# Side-Chain Requirements for a Minibinder Against an MRG Domain

The target is an MRG domain-containing protein from Liliopsida: QQLNLHNVQEKERRSSESLLMSQFPVTLKKQLVDDWEFVTQLGKLVKLPRSPTVDGILTKYLEYRVKKDNKISDSCAEVTKGLRCYFDKALPAMLLYKKEQKQYKEEIKGDVSPSTVYGAEHLLRLFVKLPELLSSVNMEEDALNKLQQKLLDILKFLQKNQAHFFLSAYDGDSKGADGAKGK

The starting design is a 66-residue minibinder: MKKKSKAEKLLIEFFADFLAYLEKIFLNGKPDSKEFDKIVKEGDEKLKKKDPVYYFSYDDLKKFIQ

Predicted starting complex, target first:
């Protein structure tokens, strides 16, 4: 029993750490690779502002849940609100490729929130970072499981609307950003 | 790896404050907009500088791509 308890805790912790990884939709993994190739190999950036923006996407997600659940979930609303706020801090700190830095500085001036400018492409990169961030928290196990389920639900919402939310090809030029991609 | 910049530590602390708030929501079920706004305000003050902690890279993707 004690041996089983130790193994169960280790198993559940490891499962929680990898839930967003293990159930990450395959078509969104492909989206991330295409995103990397466009930006870093081809020097092509998304044009800003995106339509929809991250703020718009999260609003649409809440509307979707309200319709499906026939009520407003406080936890769902608070998770999406928090995700938006964290995205705003994380975007310049860790979600930009080097070639996107100049674009960011040009587009985000004053008190403009990244979530009102950037869209699904950059939001998806946050989901890449979340497993590691969540693995180091000291959160009650049941609450962590509930949080991860809601985050996965948002990720599946992105997949469900992938054609609408994501550009199939980028045609912004990174020449002004770092200039490396001369013709 | 082991050496996290001061900026990265602050971003992690902001995330942790937010998760503690969400934990209360999941356990007690009641939003507290004043507490939420305080977390955001403190995060804004701590993370005023917009310098990158690191650039997003292919190494970030490796764990998801097999």
């Amino acid at each position: 029993q004690q041996l089983n308890l130790h193994n169960v805790q280790e198993k559940e912790r490891r499962s929680s750490e990898s839930l967003l990884m293990s159930q990450f939709p395959v078509t969104l993994k492909k989206q991330l690779v295409d995103d990397w190739e466009f930006v870093t190999q081809l020097g092509k950036l998304v044009k800003l502002p995106r339509s929809p923006t991250v703020d718009g996407i999260l609003t649409k997600y809440l509307e979707y849940r309200v319709k499906k659940d026939n009520k407003i979930s406080d936890s769902c609303a608070e998770v999406t609100k928090g995700l938006r706020c964290y995205f705003d801090k994380a975007l310049p700190a860790m979600l930009l490729y080097k070639k996107e830095q100049k674009q960011y500085k040009e587009e985000i001036k004053g008190d403009v929130s990244p979530s009102t400018v950037y869209g699904a492409e950059h939001l998806l990169r946050l989901f890449v970072k979340l497993p590691e961030l969540l693995s180091s928290v000291n959160m009650e196990e049941d609450a962590l499981n509930k949080l991860q389920q809601k985050l996965l639900d948002i990720l599946k919402f992105l997949q469900k609307n992938q054609a609408h939310f994501f550009l199939s090809a980028y045609d912004g030029d990174s020449k002004g950003a770092d200039g490396a991609k001369g013709k | 790896m082991k050496k996290k910049s001061k900026a990265e530590k602050l971003l992690i602390e902001f995330f942790a404050d937010f998760l503690a708030y969400l934990e209360k929501i999941f356990l007690n079920g009641k939003p507290d907009s004043k507490e939420f706004d305080k977390i955001v305000k403190e995060g804004d003050e701590k993370l005023k500088k917009k310098d990158p902690v690191y650039y997003f890279s292919y190494d970030d993707l490796k764990k998801f791509i097999q």

The site is mostly helical. Binder helix 1 runs from target Tyr86 toward Glu78, Val79 and Leu147, with helix 2 alongside at Cys85 and Lys89. The binder's central loop follows target residues 93–98, and helix 3 lies against Leu32, Trp36 and Val128. Every structure and effect on binding described here comes from computation, not experiment. Each step edits the binder and is compared with the working design, the best obtained up to that point.

## Helix 1 and the central loop

The first step, Tyr21Lys, replaces a helix 1 residue that packs and hydrogen-bonds with target Glu78. The edit is predicted to strongly disfavor binding. Lysine finds no lasting contact, suggesting that an opposite charge cannot substitute for the ring and its hydroxyl.

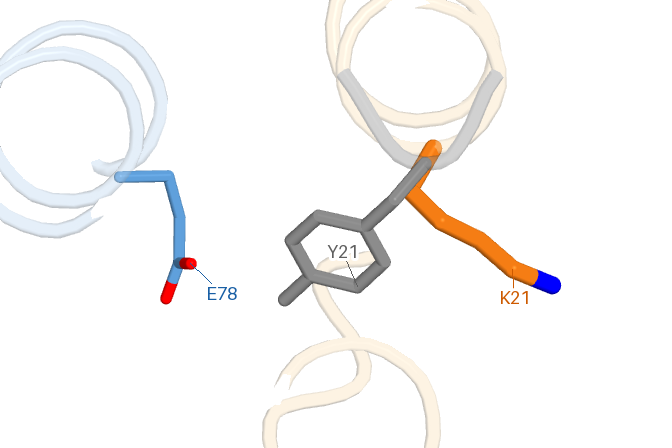
Tyr21Lys near target Glu78, with the old side chain gray, the new one orange and target residues blue, as in all close-ups. Throughout, dashed lines are the polar contacts of just the one model drawn; a bond that most other predictions lack is treated as absent in the text.

Phe56Leu alters a loop residue lying against target Leu95, Leu96, Tyr97, Arg125, Val128 and Lys129. Predicted affinity is essentially retained. Leucine gives up Val128 and Lys129 but keeps the rest, including a backbone hydrogen bond to Leu96, so a smaller hydrophobe seems sufficient.

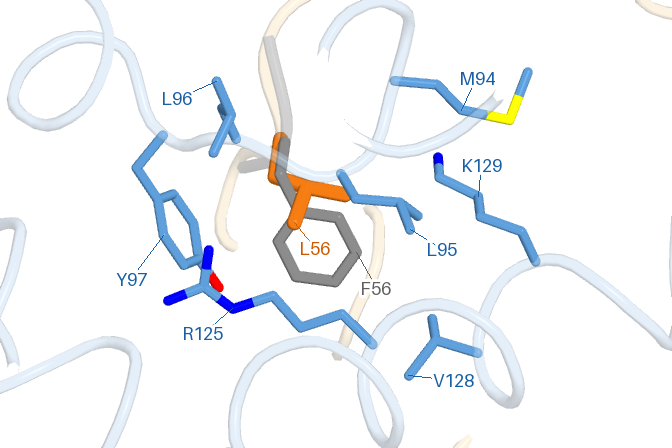
Phe56Leu among target residues 94–97, Arg125, Val128 and Lys129.

Val53Arg/Phe56Arg changes that same phenylalanine together with a loop valine that packs and forms a backbone hydrogen bond with target Ala93. The variant is predicted to bind more weakly. Both positions lose their original contacts, and Arg56 sits near the like-charged target Lys129. Repulsion and lost backbone pairing are plausible causes, though neither edit is isolated.

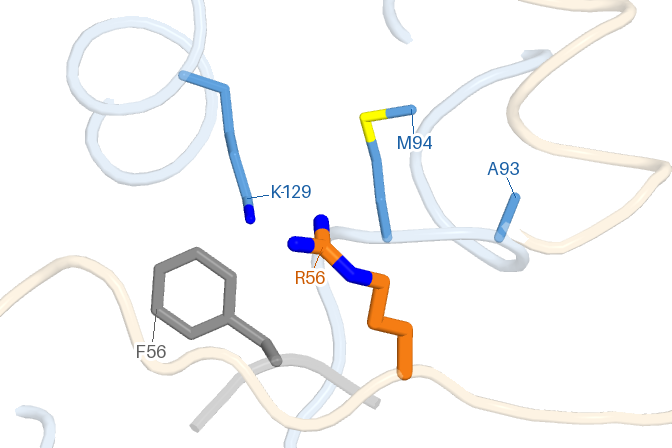
Phe56Arg with target Ala93, Met94 and Lys129, the old binder overlaid on the new pose.

Phe18Leu/Pro52Gly involves two marginal contacts: Phe18 in helix 1 grazes target Gly82, while Pro52 in the loop brushes Pro92, Ala93 and Gln101. In the model, the binder holds the target about as firmly. Leu18 packs against target Tyr86 and Gly52 has no regular partner; small gains and losses may cancel.

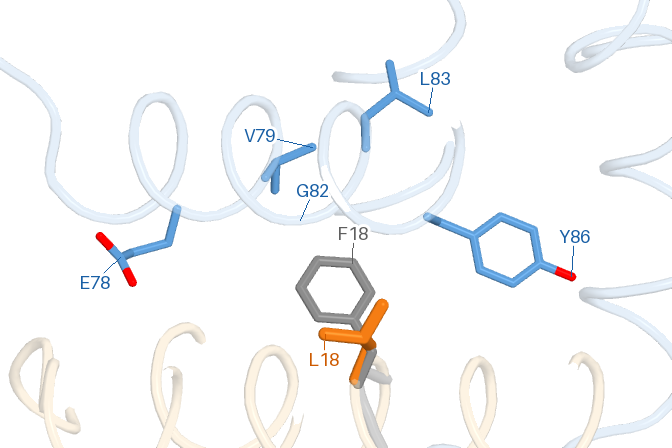
Phe18Leu beside target Glu78, Val79, Gly82, Leu83 and Tyr86.

Glu23Ile replaces a helix 1 residue that rests on target Met139, Glu140 and Ala143 and hydrogen-bonds to the Glu140 backbone. Predicted affinity falls sharply. Isoleucine touches Met139, Ala143 and Leu147, but this nonpolar packing apparently cannot repay the lost hydrogen bond.

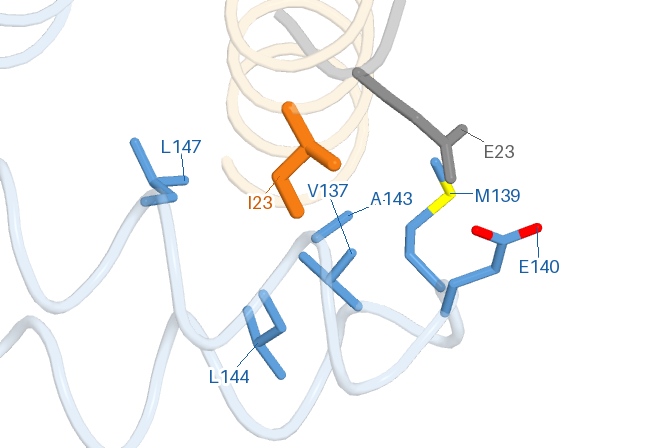
Tight view of Glu23Ile with target Val137, Met139, Glu140, Ala143, Leu144 and Leu147.

Tyr54Asn concerns a loop residue that pairs with the backbone of target Ala93, packs on Met94 and Lys129, and hydrogen-bonds to the latter. It makes for a binder of roughly unchanged predicted strength. Only the backbone bond survives, implying that the ring contributes little.

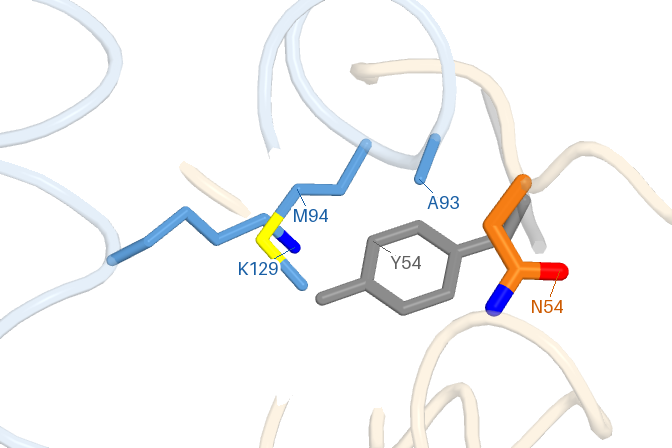
Tyr54Asn beside target Ala93, Met94 and Lys129.

Glu23Asp shortens the side chain that reaches the target Glu140 backbone. The edit is predicted to disfavor binding. Aspartate only skims Met139, Glu140 and Ala143, and the hydrogen bond is absent. Read alongside isoleucine, this suggests a need for both length and a polar tip.

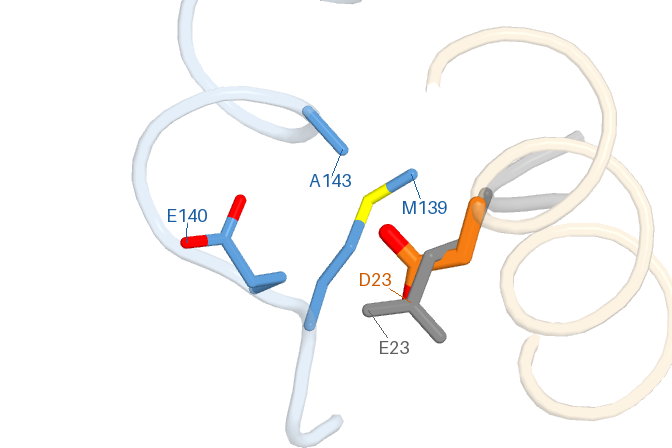
Glu23Asp facing target Met139, Glu140 and Ala143.

## Contacts along the three helices

Tyr21Phe/Val40Ile removes the hydroxyl bonded to target Glu78 and enlarges a helix 2 residue resting on target Cys85. Predicted affinity is greatly diminished. Ile40 still meets Cys85, whereas Phe21 scarcely reaches Glu78. The missing hydrogen bond would fit the lysine result, but a cost from Ile40 cannot be excluded.

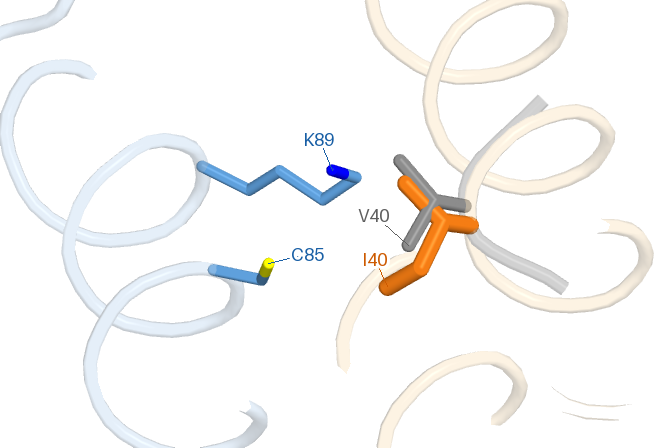
Val40Ile beside target Cys85 and Lys89.

Leu11Ala/Leu61Phe changes a helix 1 leucine lying on target Tyr86, Lys89 and Met94, and a helix 3 leucine lying on Leu32, Trp36 and Val128. Weaker binding is predicted for this variant. Ala11 makes only glancing contacts, while Phe61 keeps its partners and adds Val33. Lost packing at position 11 is a likely cause, although crowding at 61 is also possible.

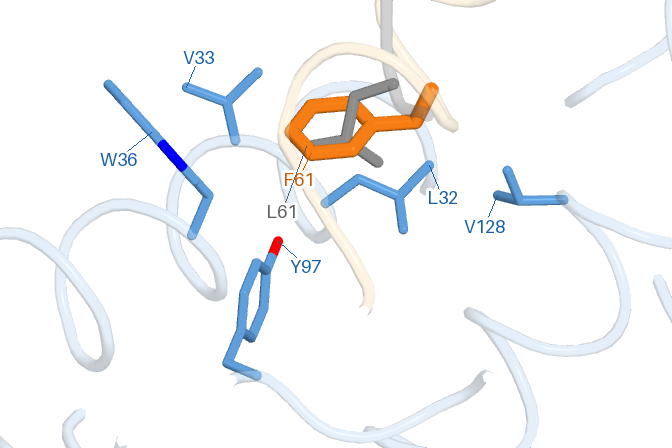
Leu61Phe among target Leu32, Val33, Trp36, Tyr97 and Val128.

Phe36Tyr adds a hydroxyl to a helix 2 ring that covers target Lys81, Gly82 and Cys85. The modelled binder holds the target less firmly. Tyrosine hydrogen-bonds to the Lys81 backbone but leaves Gly82 and Cys85, seemingly a poor trade for close packing.

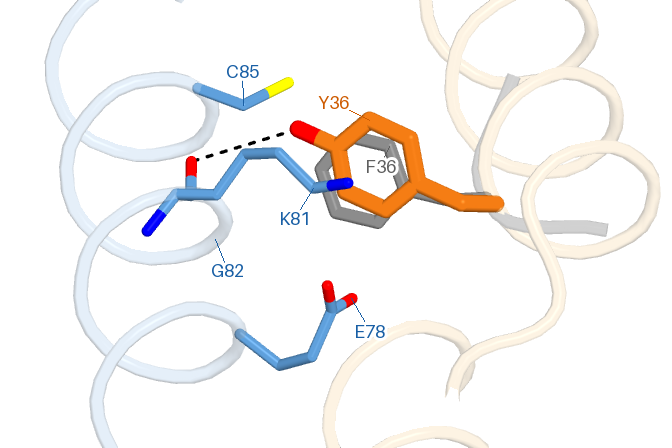
Phe36Tyr with target Glu78, Lys81, Gly82 and Cys85.

Leu22Gln replaces a helix 1 residue packed against target Glu78 and Val79. Computed affinity drops steeply. Glutamine keeps Val79 and bonds to the Glu78 backbone, but binder Tyr21 stops packing on Glu78. A polar amide is probably costly to bury here.

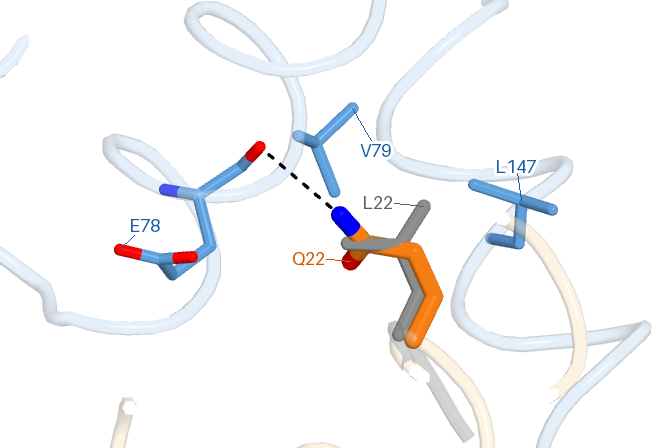
Leu22Gln near target Glu78, Val79 and Leu147.

Tyr58Phe/Ile65Leu modifies two helix 3 residues, which touch target Trp36 and Val33 respectively. The pair leaves the binder about equally strong in prediction. Phe58 stays on Trp36 and Leu65 shifts to Lys29, suggesting tolerance of conservative changes.

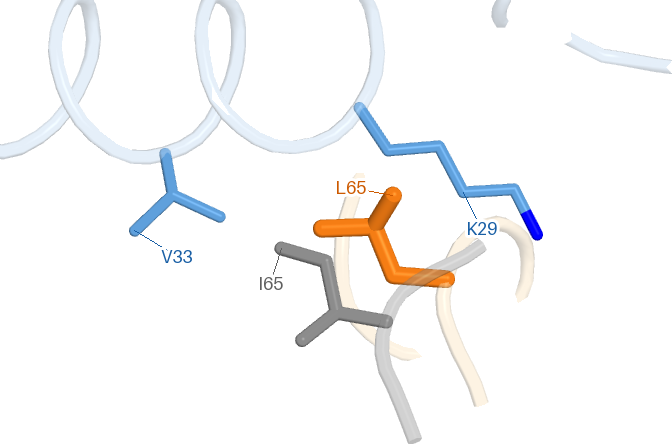
Ile65Leu with target Lys29 and Val33.

Asp44Glu lengthens a helix 2 residue that packs and forms a salt bridge with target Lys89. The edit is predicted to favor binding, and it enters the working design. Glu44 still packs on Lys89, but without the salt bridge. Meanwhile binder Leu11 leaves Lys89, gaining target Ala93 and a backbone hydrogen bond to Tyr86, and binder Ala16 meets target Val137. The benefit may therefore come from a reseating of helix 1.

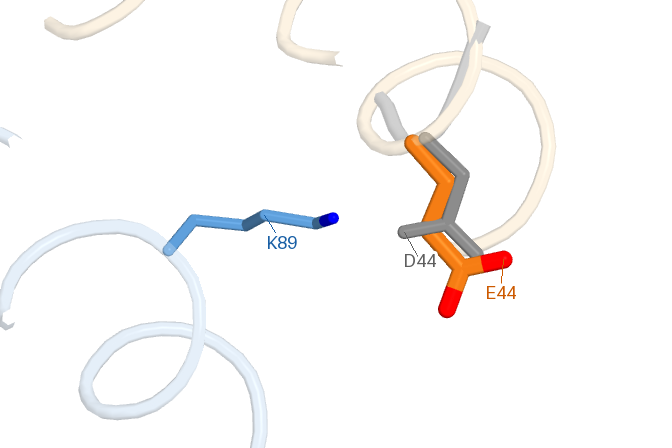
Asp44Glu beside target Lys89.

## The Val79 patch, the central loop and helix 3

Leu22Ser shrinks the side chain resting on target Glu78 and Val79. Predicted affinity is far below that of the working design. Serine hardly reaches Val79 and, like glutamine, offers little hydrophobic surface, which probably leaves this patch poorly covered.

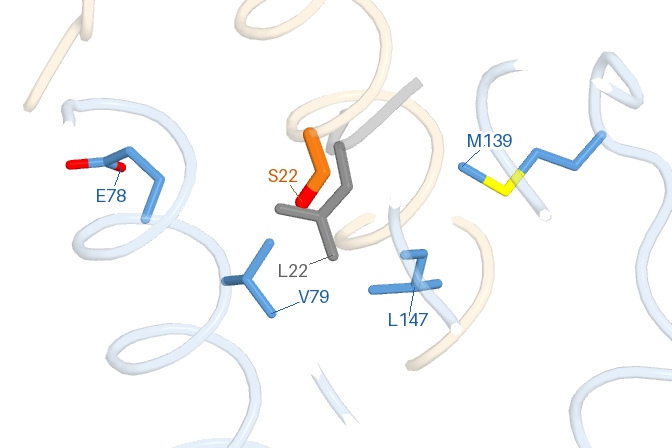
Leu22Ser with target Glu78, Val79, Met139 and Leu147.

Pro52Asn replaces the loop proline, which in the starting design only brushes target Pro92, Ala93 and Gln101. The variant is predicted to bind much more weakly. Asn52 has no persistent partner, binder Phe18 loses target Cys85 and Tyr86, and binder Lys50 loses target Tyr104. Because glycine was tolerated in an earlier pair, losing proline is an incomplete explanation, and the contacts do not settle the cause.

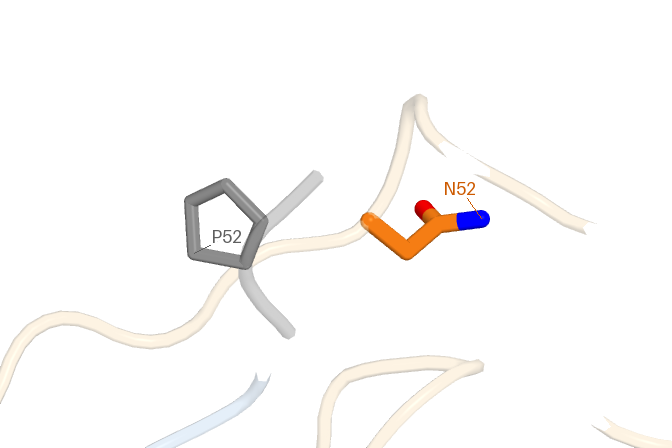
Pro52Asn, with the old binder overlaid on the new pose and no target residue near enough to draw.

Leu22Tyr/Phe64Ile changes the leucine on target Glu78 and Val79, along with a helix 3 phenylalanine that packs on target Met21, Phe24, Val128 and Pro131. The binder is predicted to hold the target more firmly, and both edits join the working design. Tyr22 keeps the leucine's partners, reaches Leu147 and hydrogen-bonds to the Val79 backbone. Ile64 trades Pro131 for packing on Lys29, retaining its backbone hydrogen bond to that residue. Tyrosine may succeed by adding a polar bond without sacrificing hydrophobic bulk, but the credit belongs to the pair.

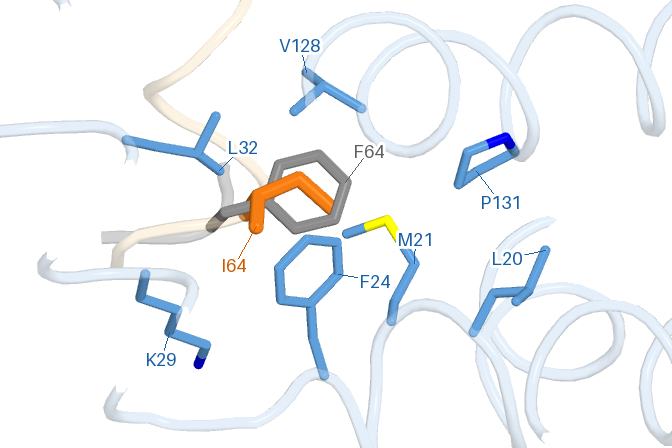
Phe64Ile among target Leu20, Met21, Phe24, Lys29, Leu32, Val128 and Pro131.

## What the target asks of a binder

The best design carries Leu22Tyr/Asp44Glu/Phe64Ile and is predicted, with a confidently modelled interface, to bind far better than the start: MKKKSKAEKLLIEFFADFLAYYEKIFLNGKPDSKEFDKIVKEGEEKLKKKDPVYYFSYDDLKKIIQ

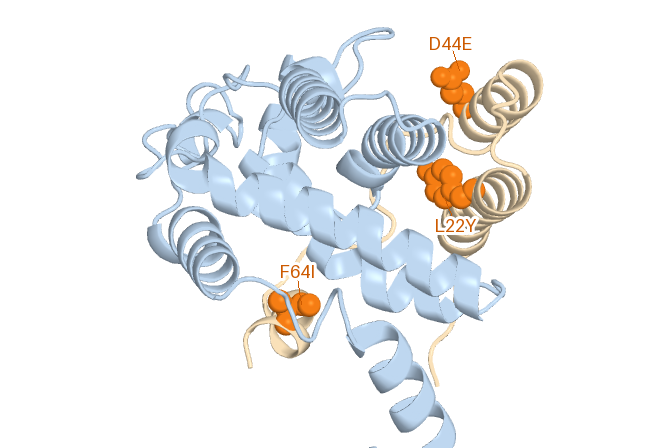
The final complex, with the target pale blue, the binder pale orange and side chains differing from the start as orange spheres.

The predictions place the clearest demands on binder helix 1. They favor tyrosine at 21 to engage target Glu78, a large and mainly hydrophobic side chain at 22 over Val79, and glutamate at 23 to reach the Glu140 backbone. Leucine at 11 appears worth keeping. Binder Phe15, Leu19 and Phe26 also pack extensively, although they were never varied.

Helix 2 is best served by phenylalanine at 36 and glutamate at 44. The loop seems to rely on backbone pairing with target Ala93 and Leu96, accepting asparagine at 54 and phenylalanine or leucine at 56. Helix 3 suits hydrophobic residues, including Leu61 and, in combination with Tyr22, Ile64.

The predictions argue against lysine at 21, glutamine or serine at 22, isoleucine or aspartate at 23, tyrosine at 36, asparagine at 52, and paired arginines at 53 and 56. Across the site, they favor new hydrogen bonds only where hydrophobic packing is preserved.